# Designing a minibinder against a Uma2 family endonuclease

The target is a Uma2 family endonuclease from Catenuloplanes, possibly a single domain of it.

Target sequence: MASPTFMHQEICLAVYEALKRNCPRGLRPALDLSLRVDDRNEPRPDVLVANPARGRRTPLPIEDAVVVAEVVSPTSTIRDQRDKVELYARAGVKAYWLIDPYHDRLVLTEWTLVGDAYQITAKTDGVFTTEVPWPVTLDLPALLRHCNELFGPPEDDAP

Starting binder: SERFRRLQDATEGTFHGVRRAIARLAERPDGESLRALARFLSAPEKAVEESVERALEEDEDADEEDYDDFLFIHRAELAFFRREIAELLRRHQ

Here is the predicted structure of the unmutated complex.
């Protein structure tokens, strides 16, 4: 597994802080934890919000997770994205966010549970707001500017 | 992966005009934007299928499952933009 870039980690931290701001009592955001679905499925999202009561265990039971988020990397695949959309929906995870550093933008896709399946309920490169499962705001242009201040513009440092 | 980037380029190509038309109509009435949305809505499934075909055209190793995975994501985005367009049109009545 390739090590994440510094920028990838900075984005994950921003997502973490956005989720933390209004996080209800009884839930906690966390980074890079394995979730146990079954003997064959153990995803490890970049960011999640979960009930911490079983937090001494690894992997954490997926039924404790409420929101998961992932940042697209060079090794990301469409098969994995589709598998995760289906897996997280079947497990009852309320929301799944995918943040894609795409050219000179950060694009967020929000999948939320409607019945027993996910639908895309937001796709934006602007200020993201949602109520699912609680109010969250993430200013994607501001995050991008912050990344560009730290790492330089994509043209200079792009692989 | 290269395939992931190809999908994102394809979805941008398919929905760029739709996003721009929605943004213009949110600010003020605009007949050109309404016509663009109407054209998109007349054959949206075909537009999605053609976009996926083009995105995988150069990928010798792509198989039927890759095609289906691209369609799954692209169709989910289409469903989202249809809902956005419907909501926008309700507000302008």
């Amino acid at each position: 597994m390739a090590s994440p870039t510094f920028m990838h980690q900075e984005i994950c931290l921003a997502v973490y802080e956005a989720l933390k701001r209004n996080c209800p009592r009884g839930l906690r955001p966390a980074l890079d934890l394995s979730l146990r679905v079954d003997d064959r499925n153990e995803p490890r999202p970049d960011v999640l919000v979960a009930n911490p009561a079983r937090g001494r265990r690894t992997p954490l039971p997926i039924e404790d997770a409420v929101v998961v988020a992932e940042v697209v990397s060079p090794t990301s695949t469409i098969r994995d994205q589709r598998d995760k959309v289906e897996l997280y929906a079947r497990a009852g995870v309320k929301a799944y966010w995918l943040i894609d550093p795409y050219h000179d933008r950060l694009v967020l896709t929000e999948w939320t549970l409607v019945g027993d399946a996910y639908q895309i309920t937001a796709k934006t490169d602007g200020v993201f707001t949602t109520e699912v499962p609680w109010p969250v705001t993430l200013d994607l242009p501001a995050l991008l500017r912050h990344c560009n201040e730290l790492f330089g513009p994509p043209e200079d440092d792009a692989p | 992966s290269e395939r992931f980037r190809r999908l994102q380029d394809a979805t941008e190509g398919t929905f760029h005009g739709v996003r721009r038309a929605i943004a213009r109509l949110a600010e003020r009435p605009d007949g050109e934007s309404l016509r663009a949305l109407a054209r998109f809505l007349s054959a949206p499934e075909k537009a999605v299928e053609e976009s996926v075909e083009r995105a995988l055209e150069e990928d010798e190793d792509a198989d039927e499952e890759d095609y289906d995975d691209f369609l799954f994501i692209h169709r989910a985005e289409l469903a989202f933009f249809r809902r956005e367009i419907a909501e926008l049109l309700r507000r302008h009545q």

Every structure and outcome described here is a computational prediction, and none comes from an experiment.

## Helix 3 and the binder's amino terminus

Put simply, p.Phe72Met/p.Ile73Arg is predicted to make the binder hold the target far less tightly. In the starting design, our first parent sequence, binder Phe72 rests on target Arg82 and Val85, and binder Ile73 on target Gln81 and Trp111. The variant cannot be docked reliably. Trading a ring and a branched hydrocarbon for two flexible side chains, one charged, may loosen this patch, but neither replacement can be blamed alone.

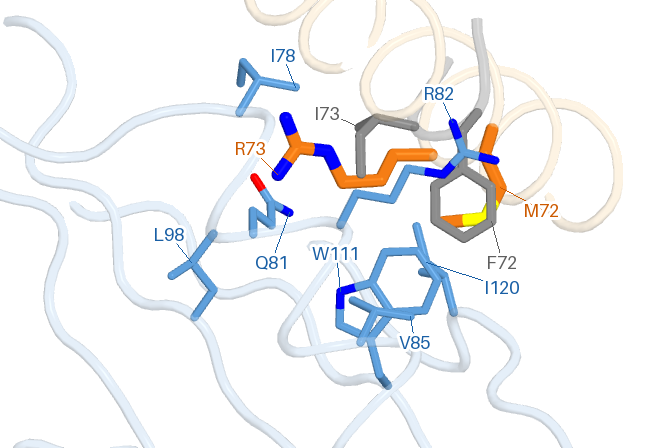
Replacements p.Phe72Met/p.Ile73Arg laid onto the parent pose near target Gln81, Arg82, Val85 and Trp111, with old side chains gray, new ones orange and target residues blue. Each close-up shows one of several predicted models, with close polar atoms joined by dashes; the text goes by what most predictions agree on, which may be fewer bonds.

With p.Asp69Ser/p.Arg83Phe, the binder is expected to rank below the parent sequence. Ser69 lies against target Ile78, Arg79 and Arg82 without the aspartate's salt bridges to the two arginines. Phe83 gives up a hydrogen bond to the backbone of target Ile120 and finds no lasting partner. Which replacement matters more is unresolved.

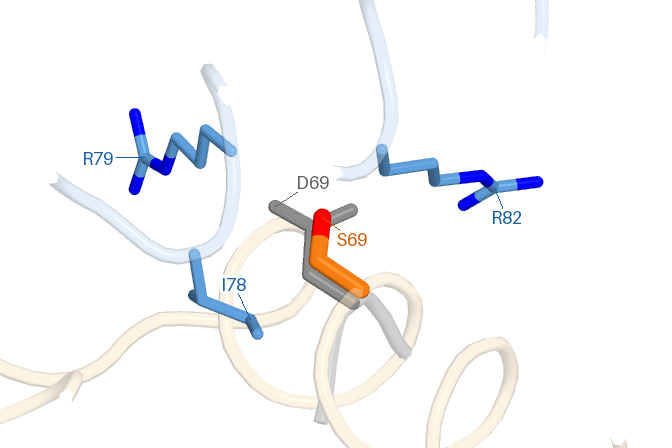
Replacement p.Asp69Ser beside target Ile78, Arg79 and Arg82.

The p.Ser1Ala/p.Glu77Ile variant's computed affinity probably stays level with the parent's. Ala1 loses hydrogen bonds to the target backbone at Pro74 and Ser76. Ile77 still touches target Ile120 and Lys123 but cannot pair with the lysine's charge. Either these polar links contribute little, or new ones compensate, such as a salt bridge from binder Asp63 to target Arg79.

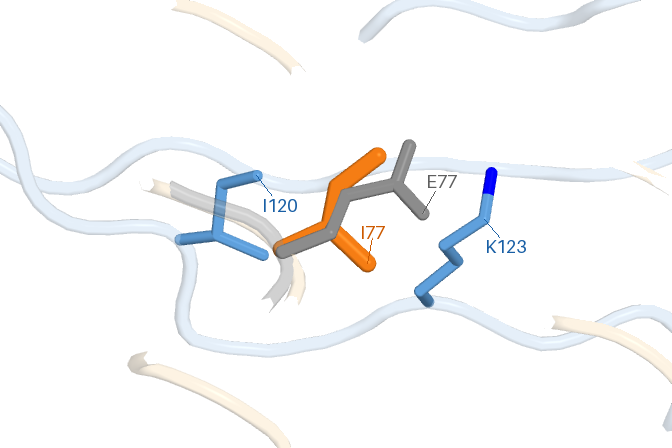
Replacement p.Glu77Ile beside target Ile120 and Lys123.

According to the structural model, p.Phe4Tyr/p.Arg83Tyr greatly decreases binding. Tyr4 keeps target Val72 and Ile78 as neighbors and hydrogen-bonds to target Gln81, but leaves target Ser76 and Thr77. Tyr83 exchanges the bond to target Ile120 for packing against target Ala122 and Thr124. Both variants with a ring at position 83 fare poorly, so it may be a bad fit, though neither tests it alone.

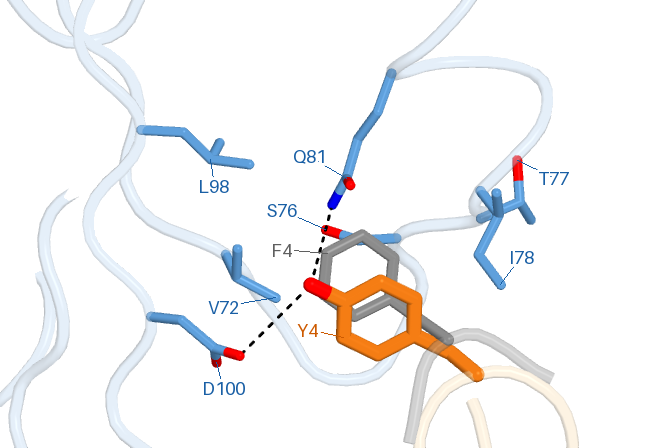
Replacement p.Phe4Tyr among target Val72, Ser76, Thr77, Ile78 and Gln81.

## The target's arginines and the strand around Lys123

The p.Gly13Glu/p.Asp69Ala change seems to help predicted binding, and this variant becomes the parent sequence. Where glycine had no partner, Glu13 forms a salt bridge with target Arg105. Ala69 gives up the aspartate's salt bridges and fits against target Ile78, Arg79 and Arg82. Binder Glu12 now pairs with target Lys123, binder Asp63 with target Arg79, and binder His16 leans on target Arg105, while binder Ser1 lets go. Both new residues favor a helix more than the old ones, which may contribute, but the credit is shared.

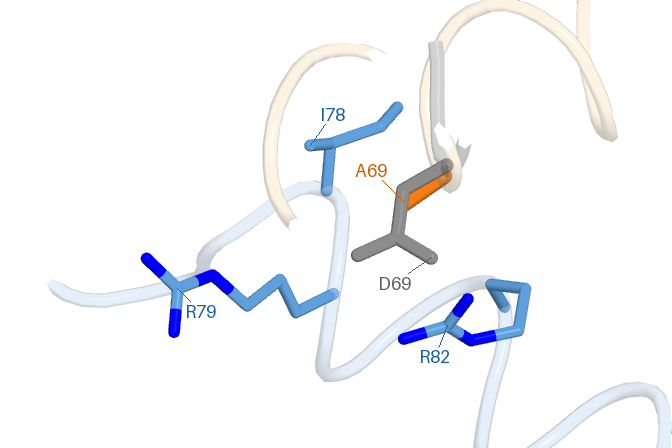
Replacement p.Asp69Ala beside target Ile78, Arg79 and Arg82.

Where p.Arg19Leu/p.Phe80Asn is made, predicted affinity is preserved. Phe80 spans target Ile120 through Lys123, whereas Asn80 reaches only Ile120. Leu19 extends the arginine's contact with target Lys123 along to Thr124 and Asp125. That gain may offset the missing ring, even though the salt bridges from binder Glu12 and Glu13 also disappear.

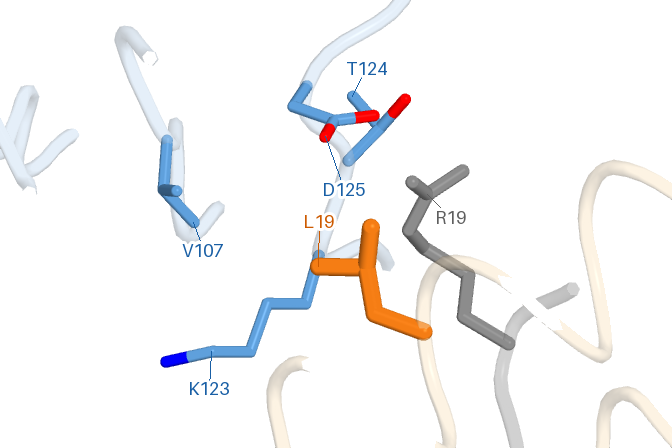
Replacement p.Arg19Leu near target Lys123, Thr124 and Asp125.

In short, p.Ala69Gln/p.Glu77Gln makes the modelled grip much weaker. The parent tucks Ala69 against target Ile78, Arg79 and Arg82 and pairs Glu77 with target Lys123; the variant has no dependable binding position. Since an uncharged isoleucine was tolerated at 77, crowding by the longer side chain at 69 is the likelier explanation.

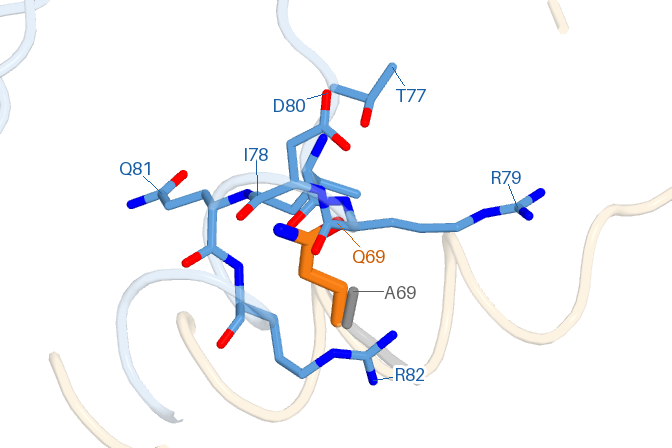
Replacement p.Ala69Gln laid onto the parent pose near target Ile78, Arg79 and Arg82.

With p.Arg5Leu/p.Arg19Asn, the binder is predicted to rank alongside the parent sequence. Arg5 only grazes target Pro159, and Leu5 has no persistent partner. Asn19 replaces packing against target Lys123 with a hydrogen bond to its backbone, while binder Arg20 gains a salt bridge to target Asp125. This edge appears to accept several arrangements.

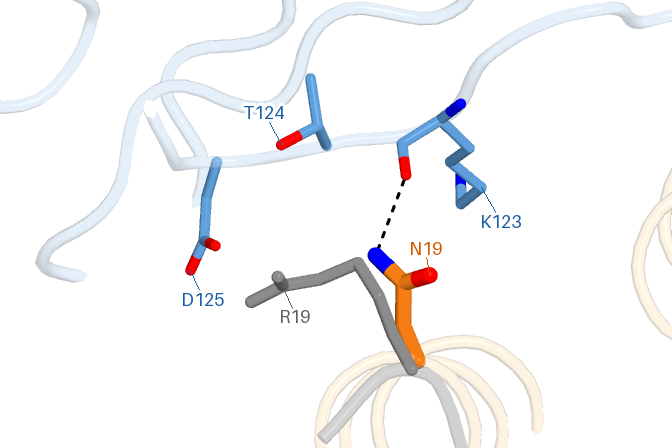
Replacement p.Arg19Asn near target Lys123, Thr124 and Asp125.

The p.Glu12Trp/p.Phe80Ile variant's expected affinity sinks far below the parent's. Trp12 keeps contact with target Tyr102 and adds His103, but forfeits the salt bridge to target Lys123. Ile80 covers target Ile120 through Ala122 and also loses Lys123, and binder Glu13 parts from target Arg105. Similar losses accompanied Asn80 without harm, so they are an incomplete explanation; tryptophan's bulk may matter.

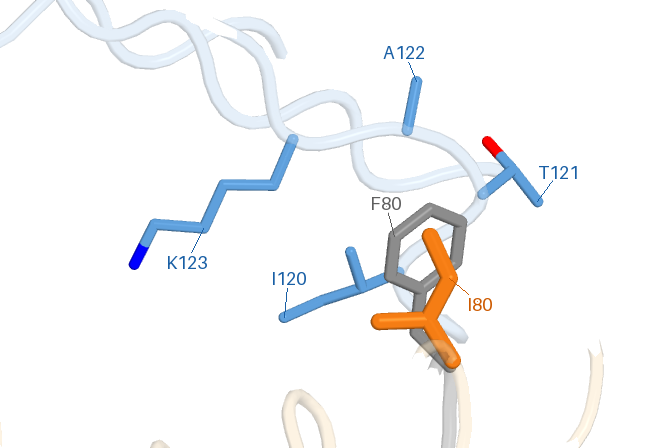
Replacement p.Phe80Ile along target Ile120, Thr121, Ala122 and Lys123.

## Around target Tyr102 and Trp111

In the model, p.Asp9Leu/p.Ile73Arg leaves binding essentially unaffected. Leu9 settles against target Tyr102, which aspartate only brushed. Arg73 keeps contact with target Ile78 and hydrogen-bonds to Gln81, but leaves target Trp111 and approaches the like charge of target Lys123. Gains and losses may cancel. Arginine is thus tolerable here, in a newer parent that retains Phe72, despite its poor showing alongside Met72.

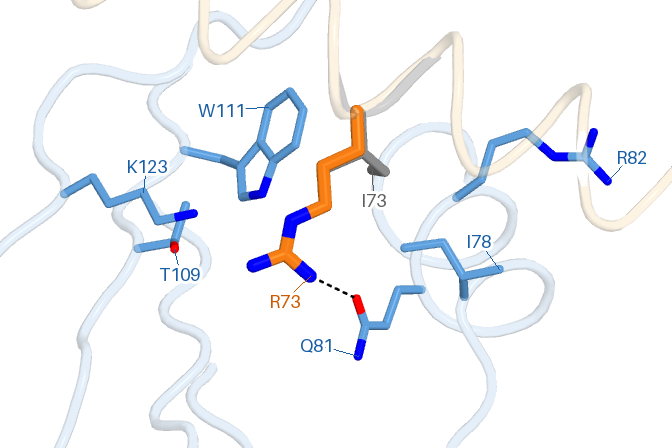
Replacement p.Ile73Arg among target Ile78, Gln81, Trp111 and Lys123.

The p.Glu12Ala/p.Glu77Pro change seems to hurt predicted binding badly. Both glutamates pair with target Lys123 in the parent, and Glu12 also lies against target Tyr102. No convincing complex emerges for the variant. Proline lacks the backbone hydrogen that a helix uses for bonding, so distortion of helix 3 may compound the removal of both charges.

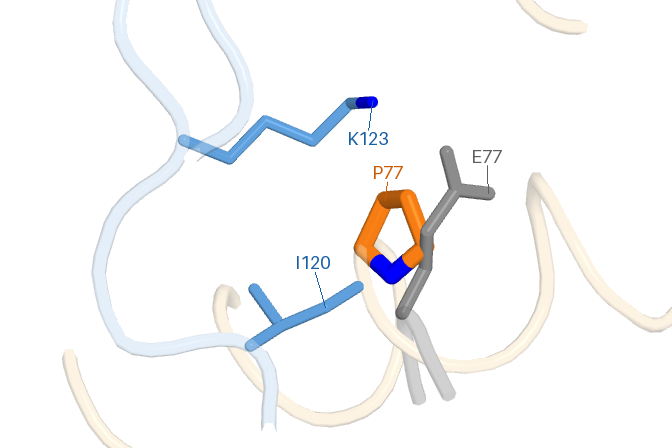
Replacement p.Glu77Pro near target Ile120 and Lys123.

Where p.Asp9Met/p.Phe72Trp is introduced, computed affinity holds steady. Met9 turns a glancing contact into a hydrogen bond from its backbone to target Tyr102. Trp72 retains phenylalanine's contacts with target Arg82, Val85 and Glu86 and reaches Trp111 too. There appears to be room for a larger ring, with no evident reward.

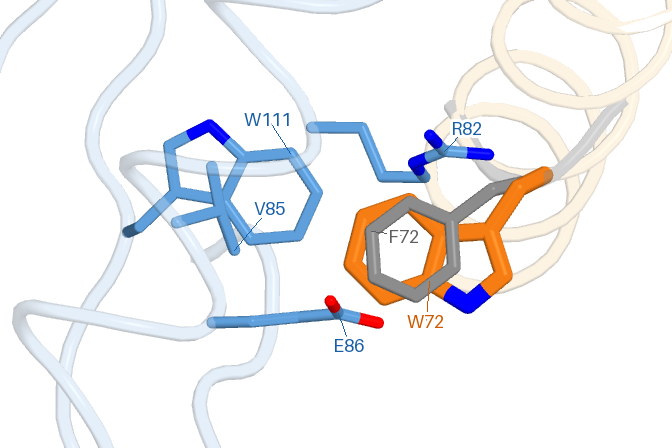
Replacement p.Phe72Trp among target Arg82, Val85, Glu86 and Trp111.

## Along binder helices 1 and 3

Put simply, p.Glu13Lys/p.Glu77Asp is predicted to leave the binder sticking about as before. Lys13 loses the salt bridge to target Arg105. The shorter Asp77 still pairs with target Lys123 but no longer touches Ile120, and binder Glu12 loses its own link to that lysine. Tolerance of this charge reversal suggests that the Glu13 bridge is dispensable.

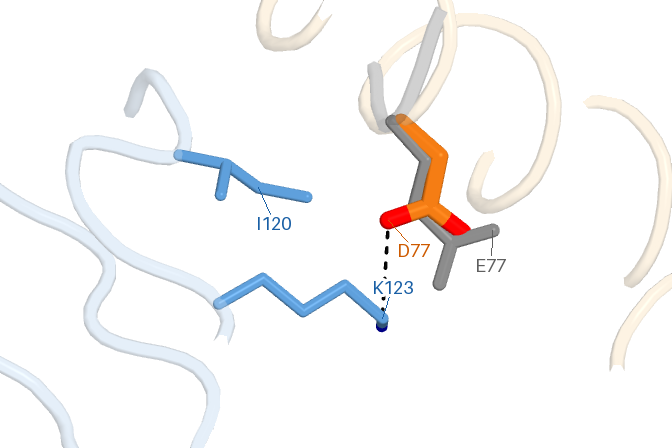
Replacement p.Glu77Asp beside target Ile120 and Lys123.

With p.Asp9Glu/p.Arg83Gln, the modelled binder likely ranks level with the parent sequence. Glu9 skims target Tyr102 just as aspartate does. Gln83 drops arginine's contact with target Gln119 and its bond to the Ile120 backbone. Losing that bond therefore probably does not, by itself, explain the earlier results with rings at 83.

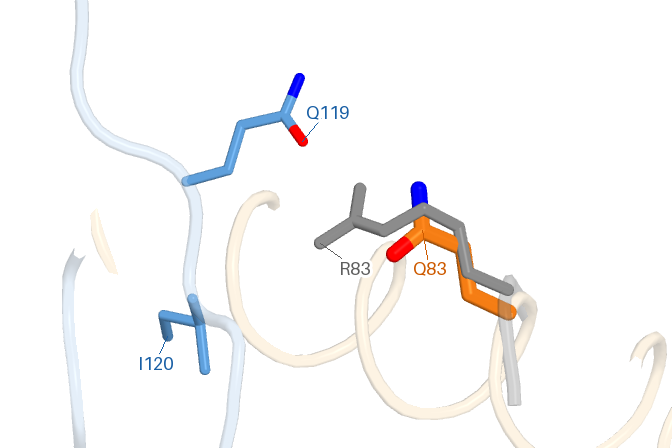
Replacement p.Arg83Gln near target Gln119 and Ile120.

The p.His16Val/p.Ala69Gln variant's predicted affinity falls far below the parent's. His16 normally rests on target Arg105, and Ala69 on the target helix carrying Ile78, but the variant's placement is too uncertain to read. Gln69 has now fared badly with two different partners, strengthening the case for crowding, although valine's weak helix preference could contribute.

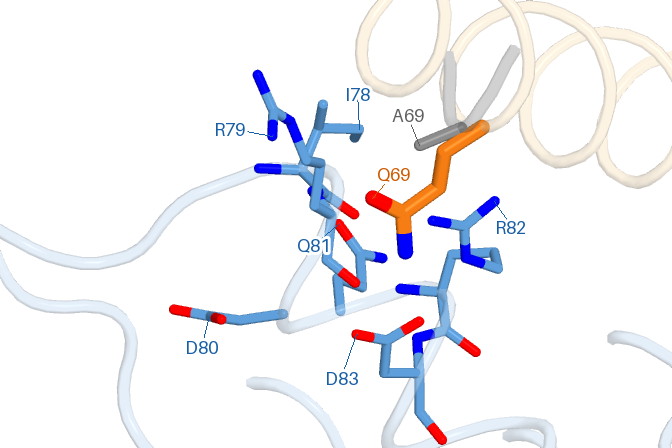
Replacement p.Ala69Gln overlaid on the parent pose beside target Ile78, Arg79 and Arg82.

According to the model, p.Ile73Pro/p.Phe81Tyr sharply reduces binding. Ile73 sits among target Ile78, Gln81 and Trp111, whereas binder Phe81 hardly reaches target Lys123. With no trustworthy arrangement for the variant, the cause must be inferred: proline probably disrupts helix 3 in the middle of its binding face.

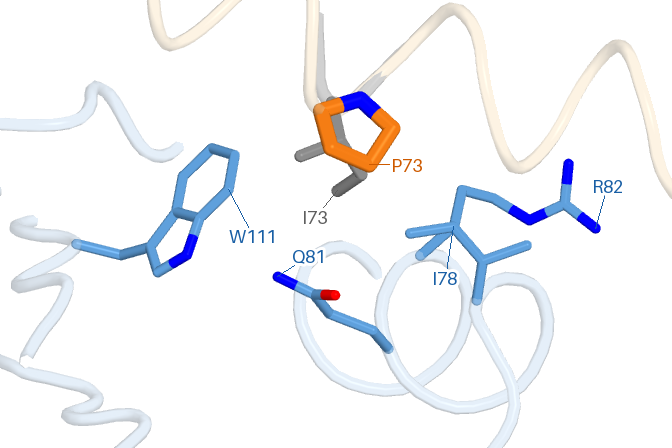
Replacement p.Ile73Pro laid onto the parent pose near target Ile78, Gln81 and Trp111.

The p.Glu65Ile/p.Phe80Ser change looks very damaging to computed binding. In the parent, Glu65 lies against target Arg79 and pairs with Arg82, while Phe80 covers the target strand from Ile120 to Lys123. The variant cannot be placed with confidence. A small polar residue at 80 was tolerated before, so the trouble may be the lost acid, or weakening two separate patches at once.

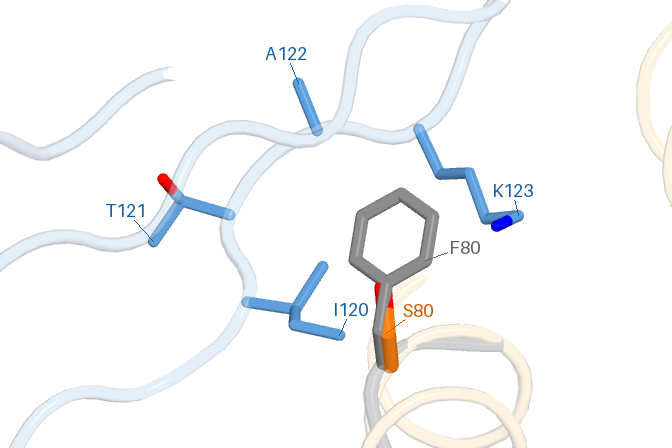
Replacement p.Phe80Ser laid onto the parent pose along target Ile120 through Lys123.

Where p.Phe4Leu/p.Pro44Val is made, predicted affinity climbs, and both replacements are kept. Leu4 only brushes target Ile78, against which phenylalanine packed, and the backbone of binder Asp9 gains a hydrogen bond to target Tyr102. Position 44, in helix 2, has no stable target contact before or after. The contacts explain little here; removing a helical proline may steady the fold, but that effect is not isolated.

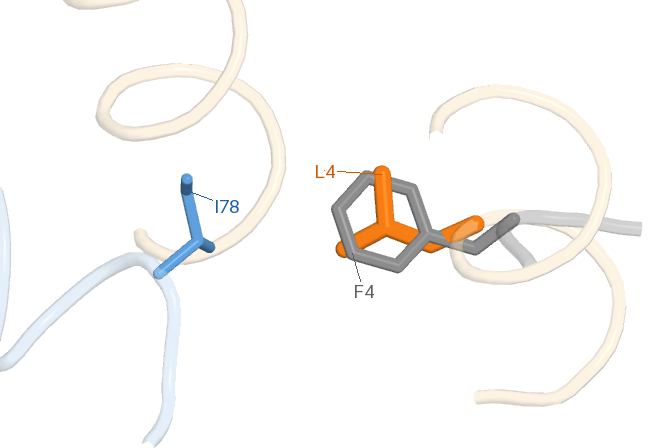
Replacement p.Phe4Leu beside target Ile78.

## The whole interface

This last variant is the best overall. It carries p.Phe4Leu/p.Gly13Glu/p.Pro44Val/p.Asp69Ala and is predicted to bind far better than the starting design.

Final binder: SERLRRLQDATEETFHGVRRAIARLAERPDGESLRALARFLSAVEKAVEESVERALEEDEDADEEDYDAFLFIHRAELAFFRREIAELLRRHQ

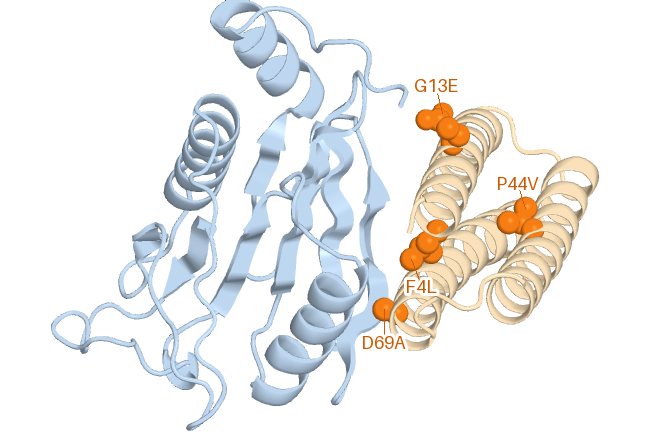
The final complex, with the target pale blue, the binder pale orange and side chains that differ from the start as orange spheres.

The predictions favor an unbroken helix 3 that presents nonpolar side chains flanked by acids. Position 69 does best small, with alanine against target Ile78, Arg79 and Arg82. Position 72 suits an aromatic ring over target Arg82 and Val85. Binder Ile73 and Ala76 cover target Trp111, and binder Phe80 lies along target Ile120 through Lys123, although 73 and 80 each accept a polar residue in one pairing.

Binder Asp63, Glu65 and Asp66 meet the charges of target Arg79 and Arg82, while binder Glu12 and Glu77 meet target Lys123. Helix 1 also engages target Tyr102 through Asp9 and Glu12, and target Arg105 through Glu13 and His16. Several of these salt bridges appear expendable, and binder positions 9 and 19 are permissive.

The predictions argue against proline in helix 3, glutamine at 69, aromatic rings at 83, and changing Phe80 together with Glu12 or Glu65. They also favor keeping Glu12, since both variants lacking it fare much worse. Because every replacement was tried with a partner, each single-position preference remains an inference.